Interviewer: The target is a rubrerythrin diiron-binding domain-containing protein from Calditrichota.

Target sequence: MSKLSPESLHALLMAMQNEQDTVQIYEHMLRHVTNPQARELLHRLIVEEHNHEQKIKERFFEGGGEMVEESKIIGMDEKFPDRGQIFHVELENCNVSELVNIAIESEQMNRDFYRSQEKRARHNEVKEIFKWLAEQEEIHISNLRNEYGSYLT

Starting binder sequence: MLEEIIEFLREFYPGLSDEDVEIIAEAVEEYLEENGFEFDEDAYAFVRYAVETPKGKKPVAVPVRRRRR

The predicted pose of the binder on its target:
Amino acid sequence: MSKLSPESLHALLMAMQNEQDTVQIYEHMLRHVTNPQARELLHRLIVEEHNHEQKIKERFFEGGGEMVEESKIIGMDEKFPDRGQIFHVELENCNVSELVNIAIESEQMNRDFYRSQEKRARHNEVKEIFKWLAEQEEIHISNLRNEYGSYLT
Amino acid sequence: MLEEIIEFLREFYPGLSDEDVEIIAEAVEEYLEENGFEFDEDAYAFVRYAVETPKGKKPVAVPVRRRRR
């Protein structure tokens, strides 16, 4: 496989982060949900997001990417975060209705990002993975609405 | 190096406010200098950060190469 552009490699890293963030939302939802069918959906979504992350990671490394440091928290205040941050401490304080809305919004933002990256990509392999990711996010949105529709609105 | 990081963040993280871009770029530059990296927008190697700002933790990834003596 020929090397990807640095821009494409960066987009794949952003996609990896998006998938990891979505898993955190689902894990927080599991703290509140007791219905077995609803929990089974969340477990499946988590597995699917990990599979997505693995496929993205494979494309990144096959494209010549290197990850020197996976994650580092740096800044003026090491305590995380203020009330505007939606994926970390604030998730811990959310009820199920808030988490469902955050999950759907996250999947919609991811879908839109992936569609944009598909249009921008020059390599067919990158176009195809982003097209596939966008389709997967649409399926996840539908699954969440069907199972958790009573928490919406 | 700071200006290059700012330009990169504005291009690839357009949702960040001007204040957040400045805070993140300064934190990233300091980390790179302390750890022997250089920003290189054409590099294939990346360092990922979660930078604390007044508006919360902001994840970014920047292309880097290791500085050689």
């Amino acid at each position: 496989m020929s090397k990807l552009s640095p821009e494409s490699l960066h987009a794949l890293l952003m996609a990896m982060q998006n998938e990891q963030d979505t898993v955190q939302i689902y894990e927080h939802m599991l703290r509140h949900v007791t219905n077995p069918q609803a929990r089974e959906l969340l477990h499946r979504l988590i597995v699917e997001e990990h599979n997505h992350e693995q496929k993205i990671k494979e494309r990144f490394f096959e494209g010549g990417g290197e990850m020197v440091e996976e994650s580092k928290i740096i800044g003026m205040d090491e305590k995380f975060p203020d009330r505007g941050q939606i994926f970390h401490v604030e998730l811990e304080n959310c009820n199920v209705s808030e988490l469902v809305n955050i999950a759907i919004e996250s999947e919609q933002m991811n879908r839109d990002f992936y569609r944009s990256q598909e249009k921008r990509a020059r390599h067919n392999e990158v176009k195809e993975i982003f097209k596939w990711l966008a389709e997967q996010e649409e399926i996840h949105i539908s699954n969440l609405r069907n199972e958790y529709g009573s928490y919406l609105t | 190096m700071l200006e290059e990081i700012i330009e990169f963040l504005r291009e690839f993280y357009p949702g960040l406010s001007d204040e957040d871009v400045e805070i993140i770029a300064e934190a990233v530059e300091e980390y790179l200098e302390e750890n022997g990296f250089e920003f290189d927008e054409d590099a294939y190697a990346f360092v990922r950060y979660a930078v604390e700002t007044p508006k919360g933790k902001k994840p970014v990834a920047v292309p880097v190469r290791r500085r050689r003596r």

Designer: None of these binders has been made or tested, so every structure and binding effect is a prediction.

Interviewer: Binder R48, on the second strand, hydrogen-bonds to target Q17 and Q20 and pairs its backbone with target E69 and K72. Is the R48F variant a weaker or stronger partner?

Designer: Weaker, the predictions say, and it has no reliable binding pose. Phenylalanine probably cannot replace arginine's long reach and hydrogen-bonding tip beside those glutamines. The starting design remains the current lead.

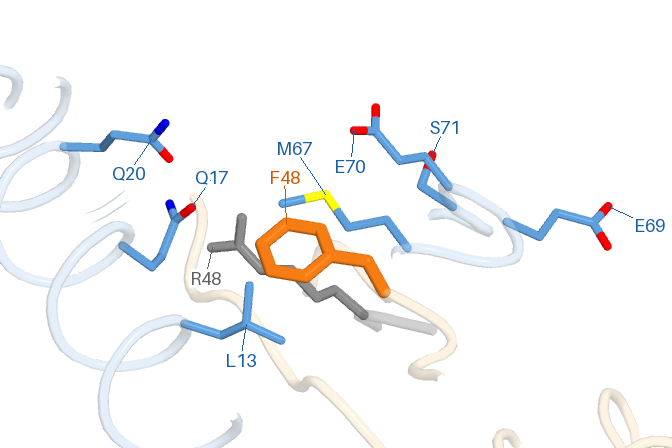
R48F near target Q17, Q20 and E69, with the old side chain gray, the new one orange and target residues blue. In every panel, a dashed line is a polar contact in that particular model; a bond that most other predictions lack is treated as absent in the text.

Interviewer: Binder K55 sits in a loop, without lasting target contact. If K55Y were made, would it lose grip?

Designer: Yes, its grip is expected to loosen, so we keep lysine. The variant's placement is uncertain, and the contacts don't explain the loss.

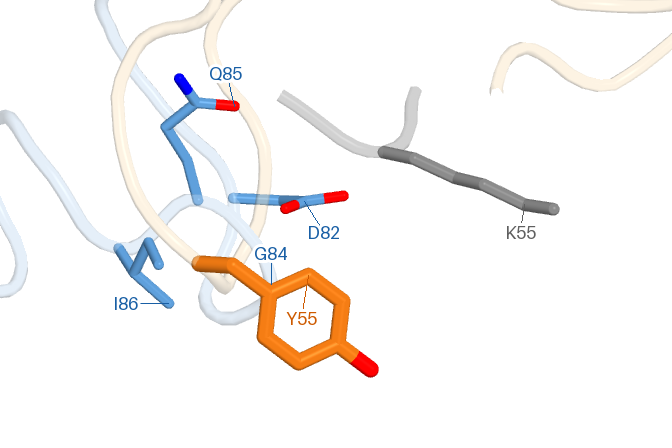
K55Y laid onto the earlier pose, near target D82, Q85 and I86.

Interviewer: Back to binder R48 and its bonds to target Q17 and Q20. Which direction does binding move with R48M?

Designer: Downward in the prediction, with no dependable pose. Methionine is long and flexible but lacks arginine's charge and hydrogen-bond donors, which suggests that length alone is insufficient. Arginine stays.

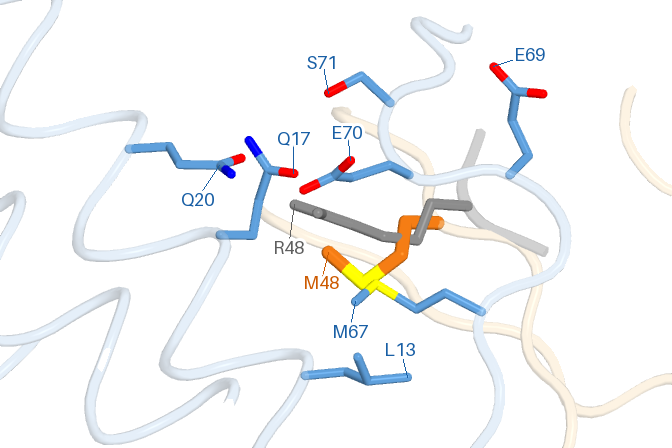
R48M beside target Q17, Q20 and M67.

Interviewer: Binder E52, on the second strand, makes a backbone hydrogen bond with target I74. Would E52A be worth keeping?

Designer: No, predicted binding declines sharply, and the complex is poorly defined. Alanine can make the same backbone bond, so that contact doesn't explain the result. Perhaps this end of the strand prefers a polar side chain.

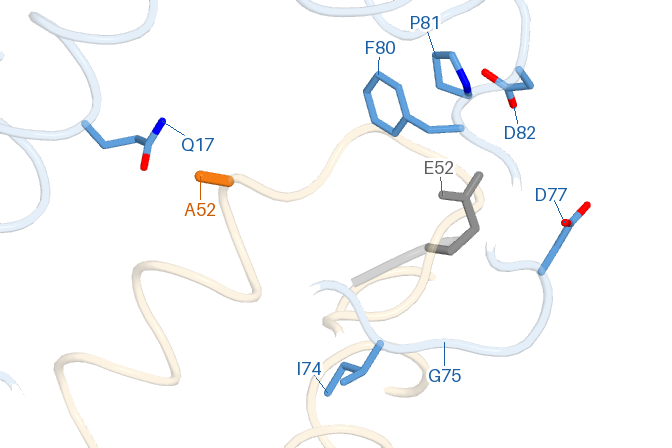
E52A laid onto the earlier pose, near target I74, G75 and D77.

Interviewer: R48Q puts an amide where the binder's arginine meets target Q17 and Q20. Is its effect on affinity enhancing, neutral or detrimental?

Designer: Detrimental, as modelled, with no trustworthy placement. Glutamine can hydrogen-bond, but it is shorter and uncharged, so polarity alone seems insufficient too. The current lead is unchanged.

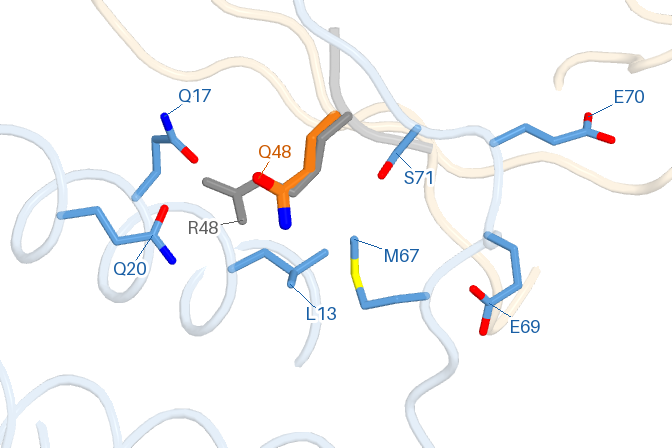
R48Q beside target Q17, Q20 and E70.

Interviewer: Binder A61, on the third strand, rests against target L13 while its backbone hydrogen-bonds to target H10. What's A61L likely to do to binding?

Designer: Likely diminish it greatly, so alanine stays. No convincing pose emerges. Leucine might suit a hydrophobic neighbor, but the backbone lies so close to the target helix that there may be little room beyond a methyl group.

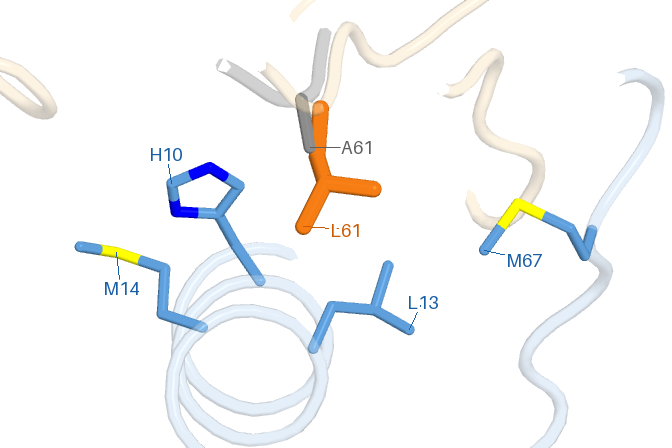
A61L beside target H10, L13 and M14.

Interviewer: Consider R48P, where the binder's arginine bonds to target Q17 and Q20 and its backbone pairs with E69 and K72. A weaker or stronger partner?

Designer: Weaker, it appears from the prediction, and we leave it behind. Its pose is unresolved. Proline lacks both arginine's tip and a backbone NH, so it probably compromises strand pairing as well as the side-chain bonds.

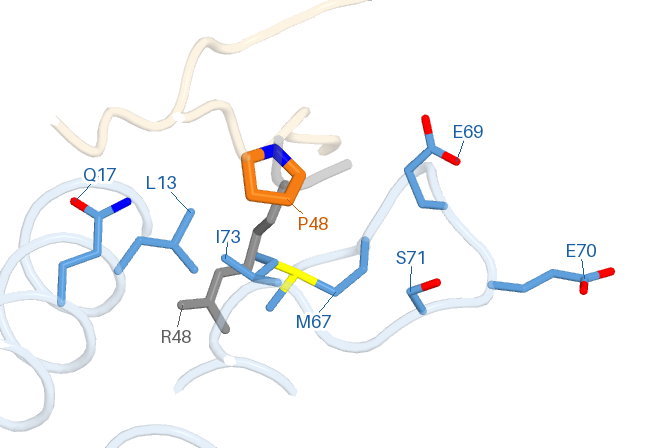
R48P near target Q17, E69 and S71.

Interviewer: In the binder, loop residue A43 grazes target P6, and E52 has its backbone bond to target I74. Would A43S+E52S lose grip?

Designer: No, its predicted grip tightens greatly, and this becomes the current lead. S43 still grazes P6, while S52 just brushes target D77. The backbone bonds from position 52 to target I74 and from binder R48 to target E69 drop out, so the contacts don't explain the gain. Serine might stay polar while avoiding repulsion from D77, but neither edit is isolated, so neither gets the credit.

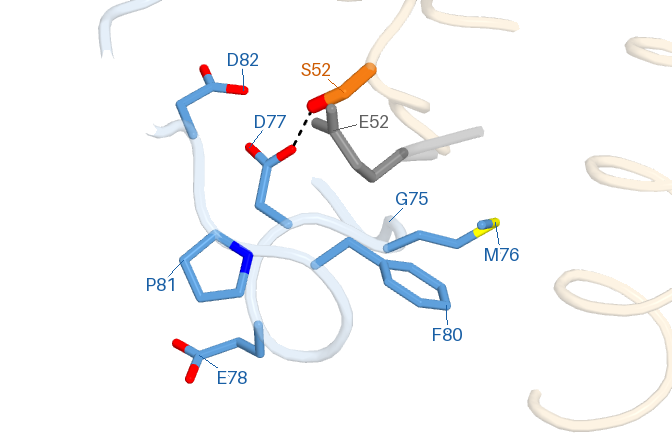
E52S near target G75, M76 and D77.

Interviewer: Binder P54 is a loop residue with no consistent target contact. Which way does binding move with P54A?

Designer: Steeply downward, by prediction, and the binder has no settled placement. Contacts offer no explanation, though proline's rigidity may help shape the loop after the second strand. We keep proline.

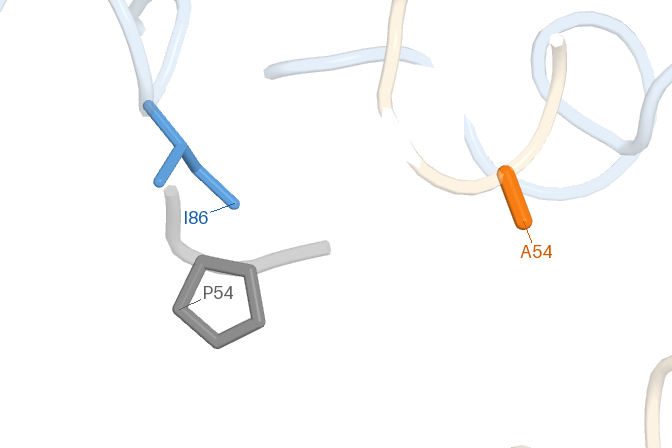
P54A laid onto the earlier pose, near target I86.

Interviewer: Binder D42, in a loop, lightly touches target P6, and A45, on the second strand, lies against target E66. Would D42W+A45R be worth adopting?

Designer: No, computed binding falls a long way, with no reliable pose. Arginine could in principle pair with E66, but both replacements add bulk and may crowd the approach to the strand. Either could be responsible.

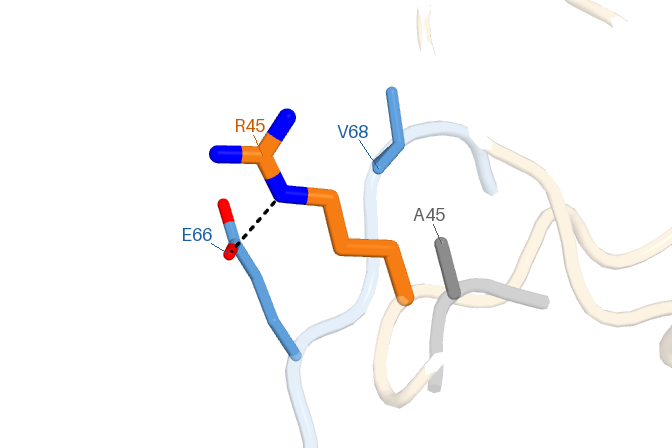
A45R beside target E66 and V68.

Interviewer: Now A61E, replacing the binder alanine that contacts target H10 and L13. Enhancing, neutral or detrimental?

Designer: Strongly detrimental in the model, which cannot place it with confidence. Glutamate brings extra bulk and a charge next to hydrophobic L13. As with leucine, limited space is a plausible cause, and we retain alanine.

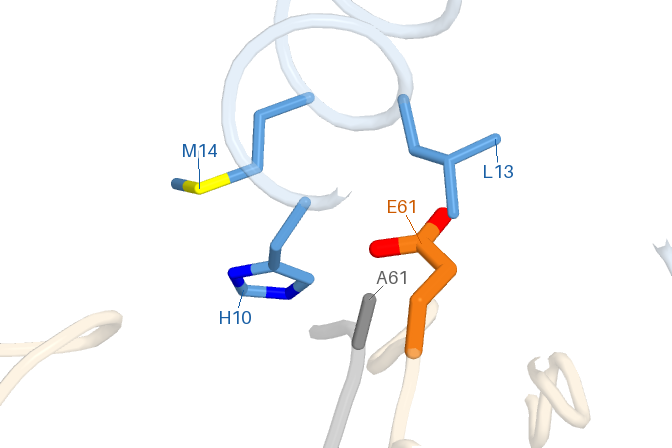
A61E beside target H10, L13 and M14.

Interviewer: On the binder's second strand, A50 contacts target I73 and pairs its backbone with target I74, while V51 has no steady contact. What's A50S+V51T likely to do?

Designer: Likely weaken binding substantially, so both edits are dropped. The pose is uncertain. Small hydroxyl-bearing side chains may suit this isoleucine-rich stretch poorly, or valine may support the binder's own fold. The pair doesn't separate those possibilities.

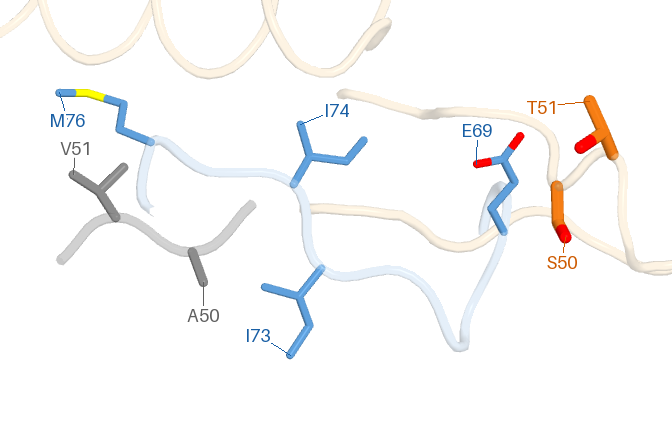
A50S+V51T laid onto the earlier pose, near target I73, I74 and M76.

Interviewer: Binder F46, also on that strand, nestles among target L9, H10, L13 and F60, pairing its backbone with target E66 and V68. Is F46Y a weaker or stronger partner?

Designer: Far weaker, as predicted, with no well-defined complex. Tyrosine adds only a hydroxyl, but a snug, largely hydrophobic pocket probably offers it neither room nor a hydrogen-bond partner. Phenylalanine stays.

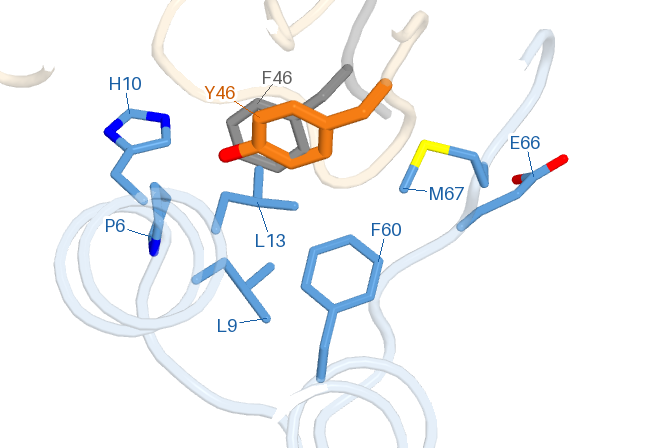
F46Y among target L9, H10, L13 and F60.

Interviewer: Take binder A50 alone, with its side chain against target I73 and its backbone bonded to target I74. Would A50Q lose grip?

Designer: No, its modelled grip tightens, making it the current lead. Q50 keeps those contacts and also pairs its backbone with target K72. Elsewhere, binder Y31 and V47 gain contact with target E69, and binder R48 with target M67. Glutamine's methylene groups may lie against I73 while its amide stays exposed, helping the strand settle.

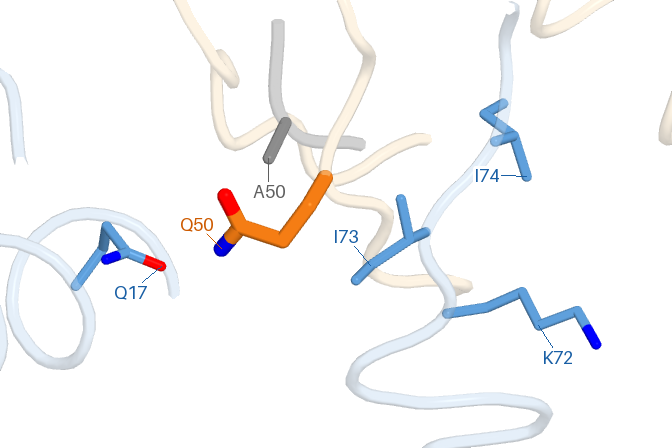
A50Q beside target K72, I73 and I74.

Interviewer: Return to binder D42, grazing target P6, and A45, against target E66. Which direction does binding move with D42I+A45Y?

Designer: Far downward in the prediction, with no credible pose, so the current lead stands. Like the earlier pair, this removes a negative charge at 42 and enlarges 45. Either change could matter, and neither is isolated.

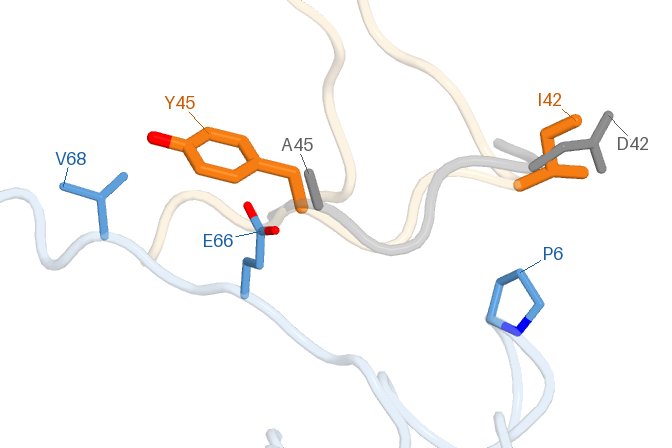
D42I+A45Y near target P6, E66 and V68.

Interviewer: Would A61H be worth keeping, in place of the binder alanine that touches target L13 and bonds through its backbone to H10?

Designer: No, binding is expected to decline markedly. H61 keeps those contacts, but the binder shifts. Its I23 and Y44 gain contact with target M76 and G64, respectively. Meanwhile, binder Y31 leaves target I74, V47 leaves target E69, and R48 loses its bond to target Q20. The ring seems to fit only by displacing the binder, consistent with leucine and glutamate being too large.

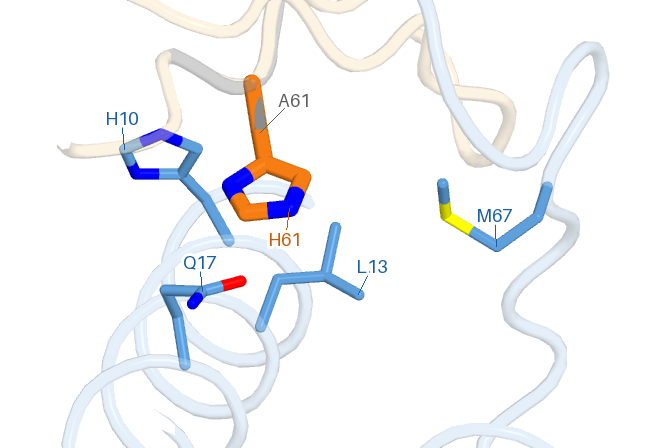
A61H beside target H10, L13 and Q17.

Interviewer: Binder F8, on the first helix, leans on target H10. In the current lead, binder R48 bonds to target Q17 and Q20, touches M67, forms a salt bridge with E70 and pairs its backbone with E69 and S71. Is F8H+R48Y enhancing, neutral or detrimental?

Designer: Severely detrimental, by prediction, and it isn't carried forward. No dependable pose is found. Tyrosine cannot form the salt bridge, and the loss fits the other replacements of R48, though the more polar histidine at 8 may contribute too.

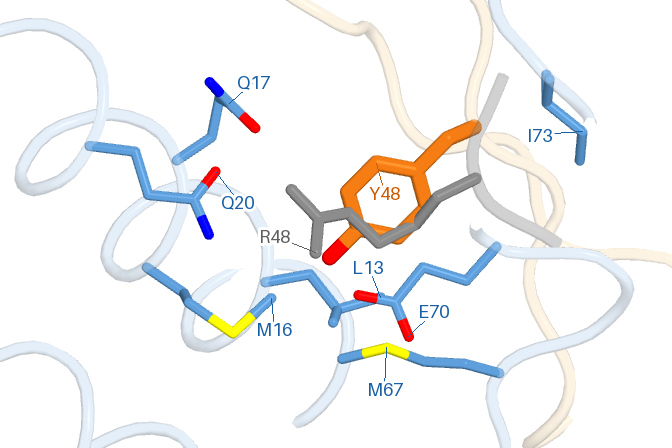
R48Y near target Q17, Q20, M67 and E70.

Interviewer: Binder Y13, in a loop, hydrogen-bonds to target H10 and lies against both H10 and M14. What's Y13I likely to do to binding?

Designer: Likely reduce it a great deal, leaving the placement uncertain. Isoleucine has neither the hydroxyl nor the broad ring, so it probably gives up both bonding and coverage on the target helix. We keep tyrosine.

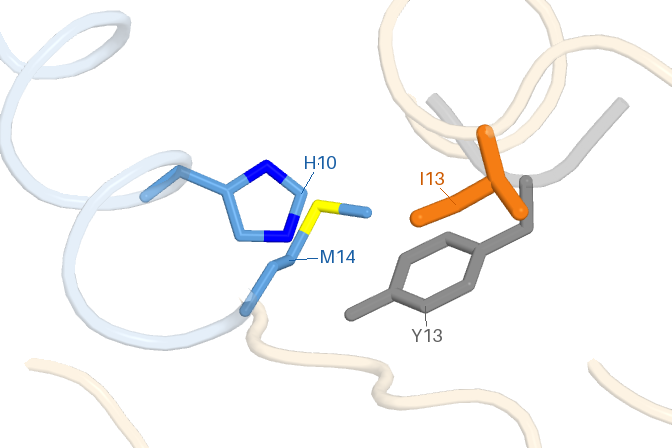
Y13I beside target H10 and M14.

Interviewer: Binder Y49, on the second strand, hydrogen-bonds to target E69 and rests on target K72 and I74. Is Y49F a weaker or stronger partner?

Designer: Stronger, the predictions indicate, and it becomes the current lead. F49 keeps the contacts with K72 and I74 without the bond to E69. Binder Y31 also loses its bond and packing with E69, and binder R48 its backbone bond to target S71. Lost contacts hardly explain a gain, but the ring may be what matters, with an exposed hydrogen bond barely repaying the cost of displacing water.

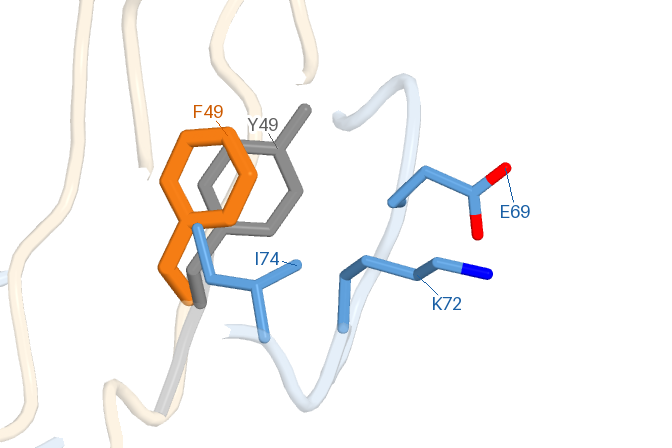
Y49F beside target E69, K72 and I74.

Interviewer: Which design is best overall?

Designer: The one carrying A43S+Y49F+A50Q+E52S. It is predicted to bind far better than the start, with a confidently modelled interface.

Final binder sequence: MLEEIIEFLREFYPGLSDEDVEIIAEAVEEYLEENGFEFDEDSYAFVRFQVSTPKGKKPVAVPVRRRRR

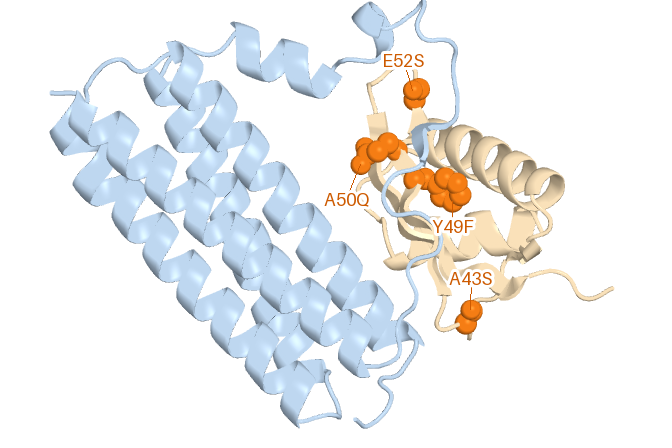
The final complex, with the target pale blue, the binder pale orange and the side chains that differ from the start as orange spheres.

Interviewer: What does this target want from a binder?

Designer: The predictions favor a strand, binder residues 44 to 52 with the adjoining loop, whose backbone pairs with target E66, V68, E69, K72 and I74. Along it, they favor phenylalanine at 46 for the pocket around target L9, L13 and F60, and arginine at 48 to reach target Q17 and Q20. Phenylalanine at 49 covers target K72 and I74, and glutamine at 50 lies against target I73. Serines at 43 and 52 are supported only as a pair. In the final model, S52 has its backbone bond to target I74 again.

Against the target helix bearing H10, they favor tyrosine at binder 13 and a small residue, alanine, at 61, with binder F8 and F12 also resting on H10.

They argue against replacing R48, enlarging A61, adding a hydroxyl to F46 or 49, and putting alanine at 52. Bulky pairs at 42 and 45 fare badly, as does serine at 50 with threonine at 51. Loop residues deserve caution too: editing binder P54 or K55 lowers predicted binding, though neither steadily touches the target beforehand.